Substitutions in a minibinder against a Streptomyces universal stress protein

The surface covered by the binder, on a universal stress protein from Streptomyces, had three parts: a short loop bearing an isoleucine and a histidine, a long stretch of strand and loop rich in aromatic residues, and one face of a helix. The binder was a miniprotein of 80 residues. All structures and all gains or losses in binding described here came from computation, and none was checked by experiment.

Target sequence: MSTVVATDTPVVLVRVADDPDGPGTGSGAEIVVGVDIHEACDRVLAFAFEEAARRSCPLRAVHGWKMPAAYTYVPFFDPDNERDIGRSVTHMVGDMLLPWQHKFPDVSVSHNVFMGSAGEHLVRASQGAGLVVVGRHVRRSPFGAHLGSVAHAVLHHAAAPVAVVAHA

Starting binder sequence: MSELLRELMRAIERLARKRGLEVVDMRLIDKDGQELLAVTVRKGKHYAVFAIPYPPEDKDDALSDIDFEFILFAYKVANQ

In silico complex, binder last:
């Protein structure tokens, strides 16, 4: 089936739905957007919110995080630190979404934050989604644009259409 | 100092600045046979120390790890 070629445009739509009778093809199926607290996600979030508003469907933001590797050099791992970090990241993602919720008050928004692979979670969520939105880095190098590991996983495995939006 | 160390220190300063933090010290330390690059940052009157392995197995991953720590610290200070 067709593959959308990456271009100079900020948005690339890739893959059509593989199951025309599946839950991800109906009206009102949610949009799932991968967000990253390391990056300014304005273009990604703008696209996701505009599309959710256009479709009159819910939007779900997904973010995955991992414990820094330096923690392997601490004598003890503390599970309470993991829970506290997860709570902080959840609040940060919520804060990231808040201005967009104000701009698009009719879009029903939720978010999920977990420790682990964002790509795997997004692929799983794609089975019920009408669209999966992910960002990519635009690299200023002689080797051209580079897809991140999350975008790569979603493009190869998602069960829903995928929009890849260039960050700034 | 090595070229790798200079490169890491410059990248770490850029990340800290992006998060509104001042780097006040960076030094190599040894913890249990593992060399670490220890980084002290400040925001207002709050200080924190973070570390990455040196040399890192994956430079970009190590920078992402310390950037995550910077993000958490900056958020905590802003919402204290």
């Amino acid at each position: 089936m067709s593959t959308v070629v990456a271009t100079d445009t900020p948005v690339v739509l890739v893959r059509v739905a593989d199951d025309p009778d599946g839950p991800g093809t109906g009206s009102g199926a949610e949009i799932v957007v991968g967000v990253d607290i390391h990056e300014a996600c304005d273009r990604v979030l703008a696209f996701a919110f505009e599309e959710a508003a256009r479709r009159s469907c819910p939007l779900r933001a997904v973010h995955g995080w991992k414990m820094p590797a330096a923690y392997t050099y601490v004598p003890f791992f503390d599970p309470d630190n993991e829970r506290d970090i997860g709570r902080s990241v959840t609040h940060m993602v919520g804060d990231m979404l808040l201005p967009w919720q104000h701009k698009f008050p009719d879009v029903s928004v939720s978010h999920n934050v977990f420790m682990g692979s964002a790509g795997e979670h997004l692929v799983r969520a794609s089975q019920g989604a009408g669209l999966v939105v992910v960002g990519r880095h635009v690299r200023r190098s002689p080797f051209g644009a580079h897809l991140g590991s999350v975008a790569h996983a979603v493009l190869h495995h998602a069960a829903a259409p995928v929009a890849v939006v260039a960050h700034a | 100092m090595s070229e790798l160390l200079r490169e890491l220190m410059r990248a770490i300063e850029r990340l800290a600045r992006k998060r509104g933090l001042e780097v006040v010290d960076m030094r190599l330390i040894d913890k249990d046979g593992q060399e670490l690059l220890a980084v002290t940052v400040r925001k207002g009157k709050h200080y924190a120390v973070f570390a990455i392995p040196y040399p890192p197995e994956d430079k970009d991953d190590a920078l992402s790890d310390i950037d995550f720590e910077f993000i958490l610290f900056a958020y905590k200070v802003a919402n204290q």

In the starting model, the binder's second helix made most of the contacts, while Lys18 and Arg19 of its first helix hydrogen-bonded to the backbone of target His38. Each mutant was built on the running best, initially this starting design, and compared with it.

1. F68W enlarged a ring in the binder's second helix, where Phe68 sat among target Ile37, Trp65, Pro68, Ile85 and Val89. In this mutant, the predicted association with the target was weaker than in the running best. No reliable bound arrangement emerged, so the new contacts were unknown. Tryptophan may have been too bulky for this hydrophobic pocket, and Phe68 stayed.

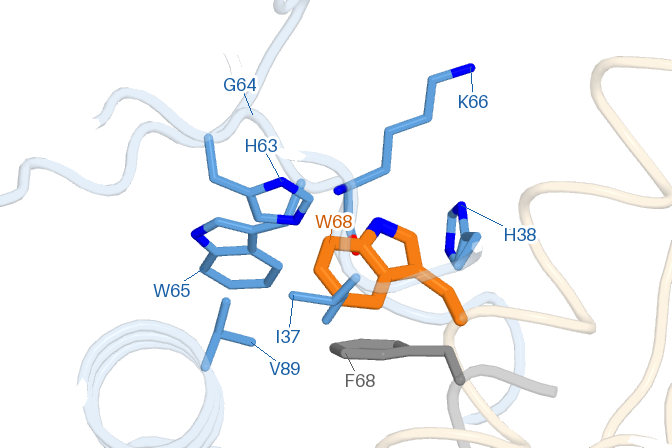
F68W, with the old side chain in gray, the new one in orange, and target residues including Ile37, Trp65 and Val89 in blue. These views use one predicted model apiece and draw its polar contacts as dashes; the discussion ignores those that don't recur across predictions.

2. Y75R replaced a tyrosine in the same helix that lay against target His91 and Met92 and hydrogen-bonded to Asp95. With Y75R, the binder's computed hold on the target loosened. The mutant could not be placed with confidence. Arginine could in principle have paired with Asp95, but it probably made a poor substitute for a flat ring against the target helix.

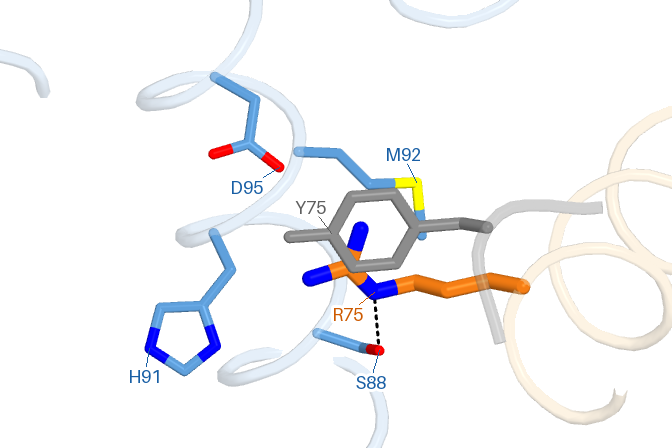
Y75R beside target Ser88, His91, Met92 and Asp95.

3. Y47V changed a residue in the binder's third strand that had no consistent contact with the target. The substitution left the design a stronger binder by prediction, and it was carried forward. Val47 made no lasting contact either, but the binder shifted on the target, and its Asp65 lost contact with target Pro68 and the Ala69 backbone. Valine suits strands and may have helped the sheet settle, though the contacts did not explain the gain.

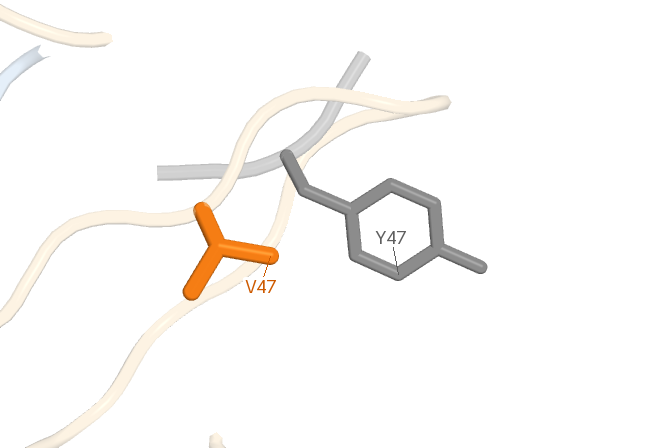
Y47V, with no target residue near enough to be drawn.

4. F68H put a smaller, polar ring in place of binder Phe68, which still occupied the pocket formed by target Ile37, Trp65, Pro68, Ile85 and Val89. Carrying F68H, the modelled complex appeared far less stable than the running best. It gave no trustworthy binding geometry. Burying histidine's nitrogens among nonpolar groups was probably costly; together with the tryptophan result, this suggested a pocket selective for both size and hydrophobicity.

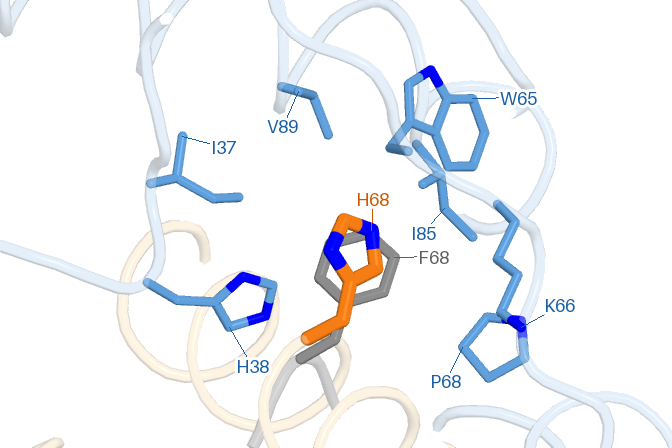
F68H among target residues including Ile37, Trp65, Pro68, Ile85 and Val89.

5. Q34E added a negative charge to the binder's second strand. Gln34 had touched target Tyr73 in the starting design but had no regular partner in the running best. In the Q34E mutant, predicted binding was stronger than in the running best, and the substitution was kept alongside Y47V. Glu34 formed no persistent contact in this model, so the interface offered no clear reason for the improvement.

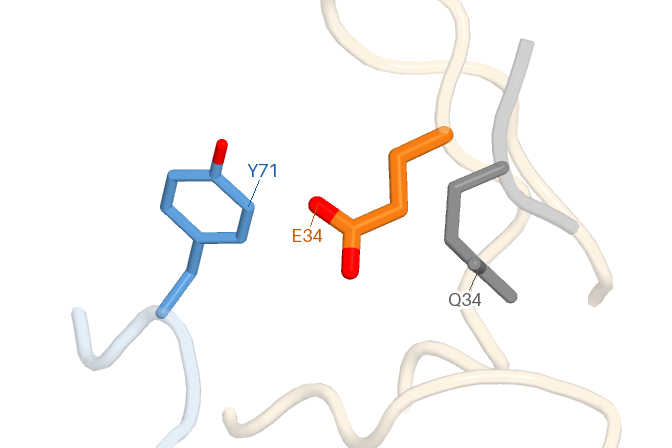
Q34E near target Tyr71.

6. D32M replaced a binder loop aspartate that only grazed target Tyr71. With D32M, the binder's grip was predicted to slacken. Met32 found no steady partner, and three contacts disappeared elsewhere: binder Lys31, His46 and Phe73 parted from target Tyr71, Phe76 and Val74, respectively. Aspartate often stabilizes turns, so its removal may have disturbed the placement of the neighboring strands.

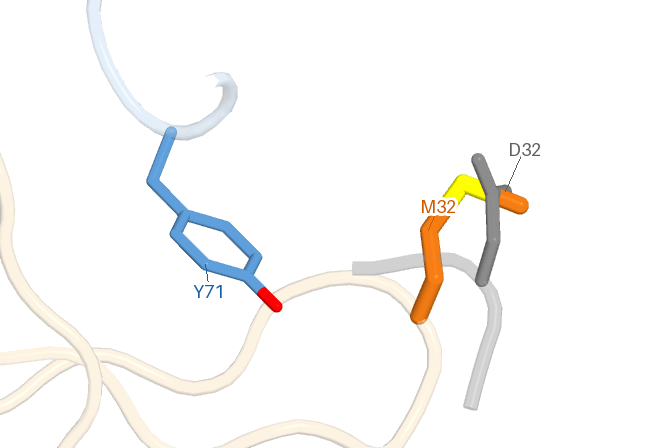
D32M near target Tyr71.

7. V77P altered the end of the binder's second helix, where Val77 rested against target Phe76. The substitution left the design a far weaker binder in the prediction. No dependable model of the complex resulted. Proline lacks the amide hydrogen needed for a helical hydrogen bond, and it likely distorted this part of the binding helix.

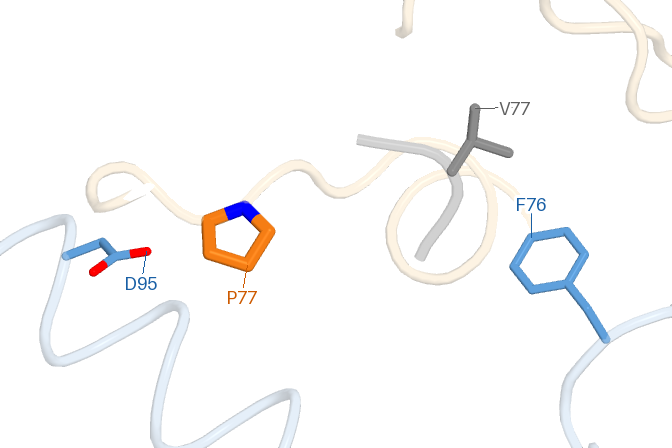
V77P laid onto the earlier design's pose, with target Phe76 and Asp95.

8. E69L exchanged a charged side chain for a hydrophobic one in the binder's second helix, where Glu69 touched target Pro68 and hydrogen-bonded to Thr72. Carrying E69L, the computed complex appeared far more stable than the running best, and this mutant took its place. Leu69 packed against both Pro68 and Thr72. Binder Asp65 regained its contacts with target Pro68 and the Ala69 backbone, and binder Glu34 gained a hydrogen bond to target Tyr71, although binder Phe73 lost touch with target Val74. Leucine probably suited this largely nonpolar patch because it could be buried without the cost of stripping water from a carboxylate.

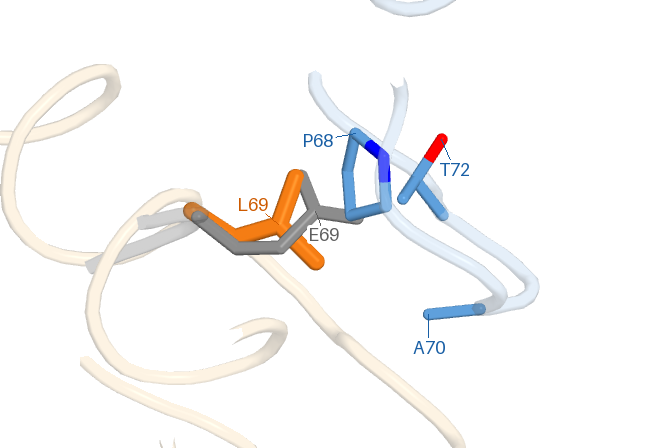
E69L beside target Pro68, Ala70 and Thr72.

9. K76P removed a lysine in the binder's second helix that lay along target Phe76 and Phe77, formed a salt bridge with Asp84 and hydrogen-bonded to Ser88. In this mutant, the modelled interaction was far weaker than in the running best. Pro76 kept none of those contacts, and binder Val77 came away from target Phe76. Binder Tyr75 traded its packing against target Ser88 for contacts with His91 and Asp95. Both the missing lysine and a disrupted helix could have contributed.

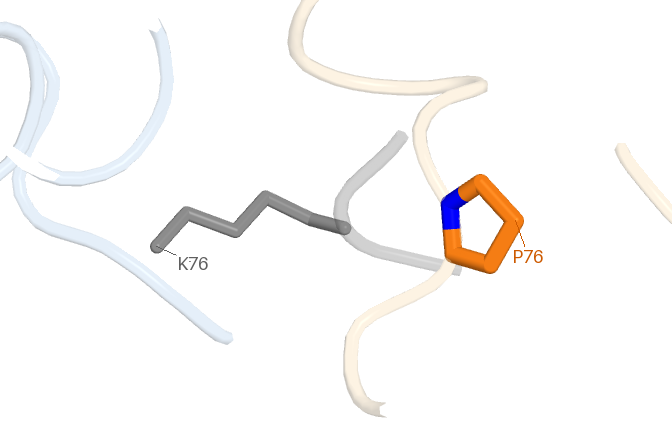
K76P, with the old binder laid onto the new pose and no target residue near enough to be drawn.

10. K76D reversed the charge of binder Lys76, the partner of target Phe76, Phe77, Asp84 and Ser88. With K76D, the predicted hold on the target loosened greatly. Asp76 touched only Phe76, while binder Tyr75 lost its packing against target Ser88 and gained a hydrogen bond to Asp95. Aspartate was probably too short for the packing and repelled by target Asp84. A large loss without proline suggested that the lysine side chain itself mattered.

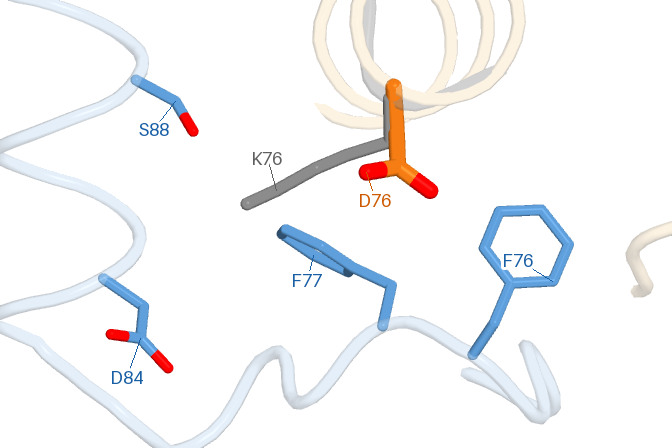
K76D beside target Phe76, Phe77, Asp84 and Ser88.

11. E34S shortened binder Glu34, which by then hydrogen-bonded to target Tyr71. The substitution left the design about as good a binder by computation, and the running best retained glutamate. Ser34 had no stable contact with the target. Neither the hydrogen bond nor the negative charge therefore seemed essential in this background, a reminder that a contact seen in a model may contribute little.

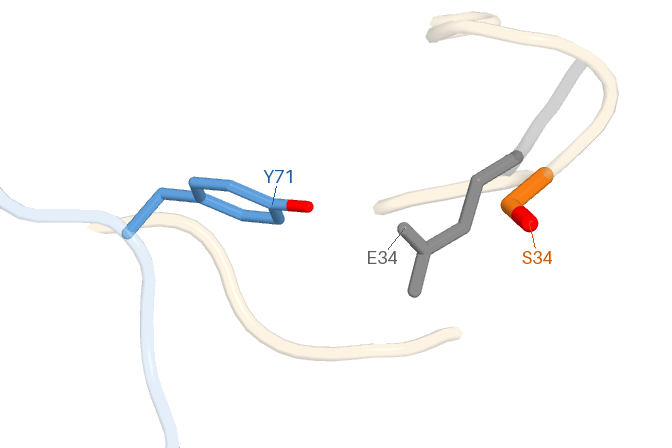
E34S near target Tyr71.

12. F50V trimmed a side chain in the binder's third strand, where Phe50 pressed against target Thr72 and Val74. Carrying F50V, the predicted complex appeared less stable than the running best. Val50 merely brushed target Ala70, Tyr71 and Thr72, and binder Lys31 lost its contact with Tyr71. Although hydrophobic and at home in a strand, valine was apparently too small to fill the space left by the ring.

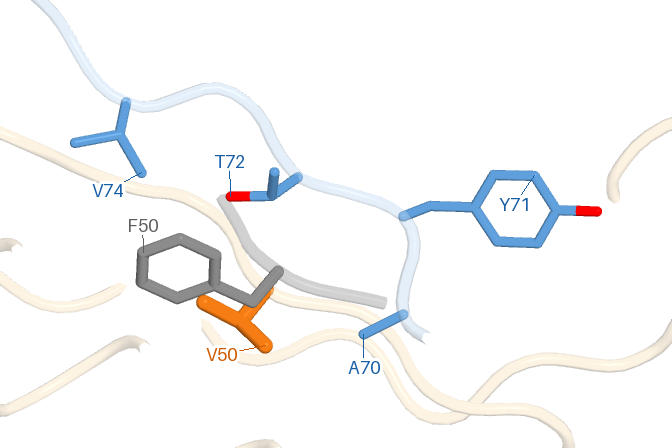
F50V beside target Ala70, Tyr71, Thr72 and Val74.

13. D67N neutralized Asp67 in the binder's second helix, which both touched and hydrogen-bonded to target His38. In the D67N mutant, computed binding was weaker than in the running best. Asn67 stayed against His38 but lost the hydrogen bond. Because the two side chains are nearly the same size, the likely explanation was that a carboxylate made a better partner for the histidine than an amide did.

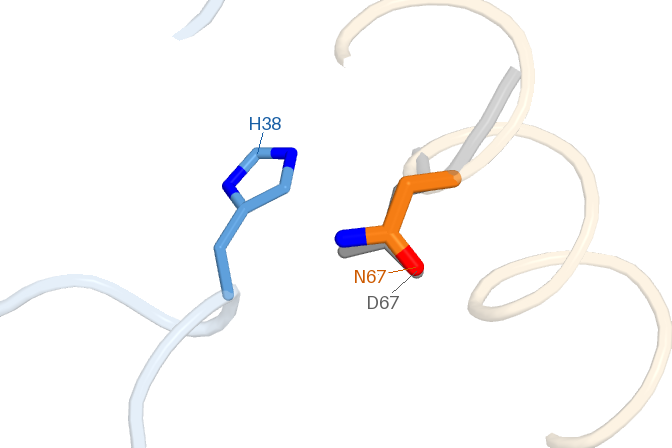
D67N beside target His38.

14. V49T introduced a hydroxyl group into the binder's third strand, where Val49 lay against target Tyr73 and shared a backbone hydrogen bond with it. With V49T, the expected hold on the target was essentially unchanged, and valine stayed. Thr49 preserved both interactions, presumably because threonine has valine's branched shape and the hydrogen bond involved only main-chain atoms.

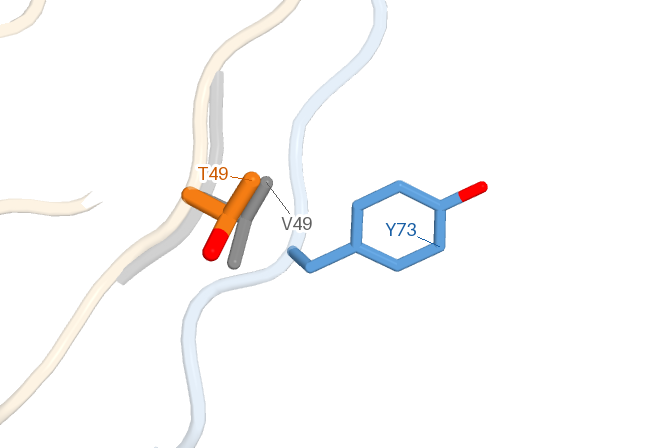
V49T beside target Tyr73.

15. V77Y placed a large aromatic side chain where binder Val77 met target Phe76. The substitution left the design a much weaker predicted binder. Tyr77 still touched Phe76, which also gained contacts from binder Phe50 and Leu72, while binder Leu69 reached target Phe77. However, binder Lys31, His46 and Ala48 separated from target Tyr71, Phe76 and Val74, respectively. The bulky ring may have pushed the target loop away from the binder's sheet, at a cost the new contacts could not repay.

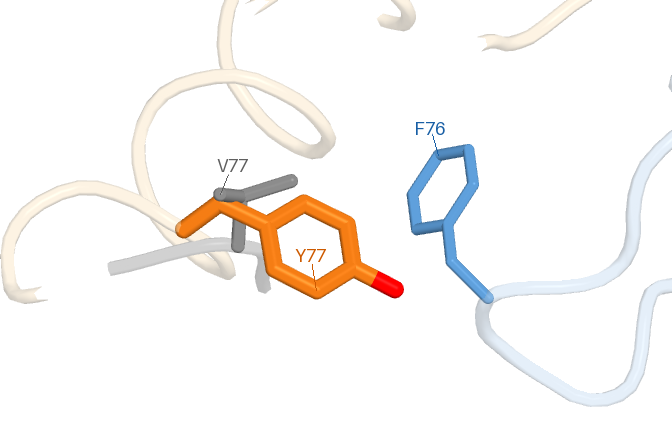
V77Y beside target Phe76.

The best design overall was Y47V+Q34E+E69L. It was predicted to bind far better than the starting design, and its interface was modelled with confidence.

Final binder sequence: MSELLRELMRAIERLARKRGLEVVDMRLIDKDGEELLAVTVRKGKHVAVFAIPYPPEDKDDALSDIDFLFILFAYKVANQ

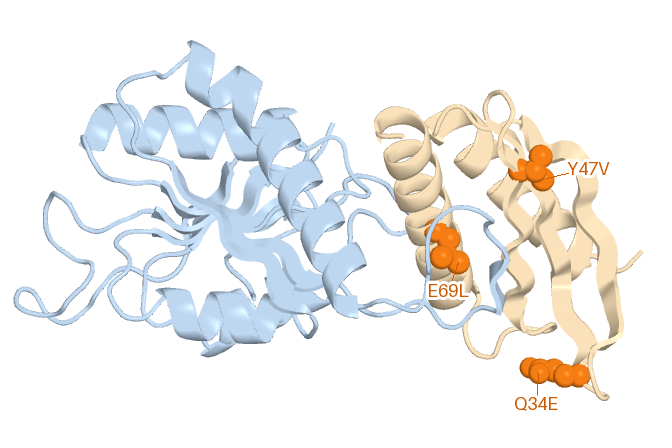
The whole final complex, with the target in pale blue, the binder in pale orange and the side chains that differ from the start as orange spheres.

Against this target, the predictions favored a binder helix with a closely fitted hydrophobic face. That meant phenylalanine at position 68 for the pocket around target Trp65, leucine at 69 against target Pro68 and Thr72, tyrosine at 75 along the target helix, and a compact valine at 77 beside target Phe76. Binder Ile71 and Leu72 added to this face but were never varied. Charged side chains were favored where they had specific partners: aspartate at 67 for target His38, and lysine at 76, long enough to cross two target phenylalanines and reach Asp84.

Beside the helix, the favored design paired the backbone of its Val49 and Ala51 with target Tyr73 and Tyr71. Valine or threonine served at 49, and phenylalanine was preferred at 50. The models also favored valine at 47 and aspartate at 32, which had little direct contact, and accepted glutamate or serine at 34. They argued against proline in the binding helix, a larger or more polar ring at 68, arginine at 75, a bulky ring at 77, a small side chain at 50, and loss of the charges at 67 and 76.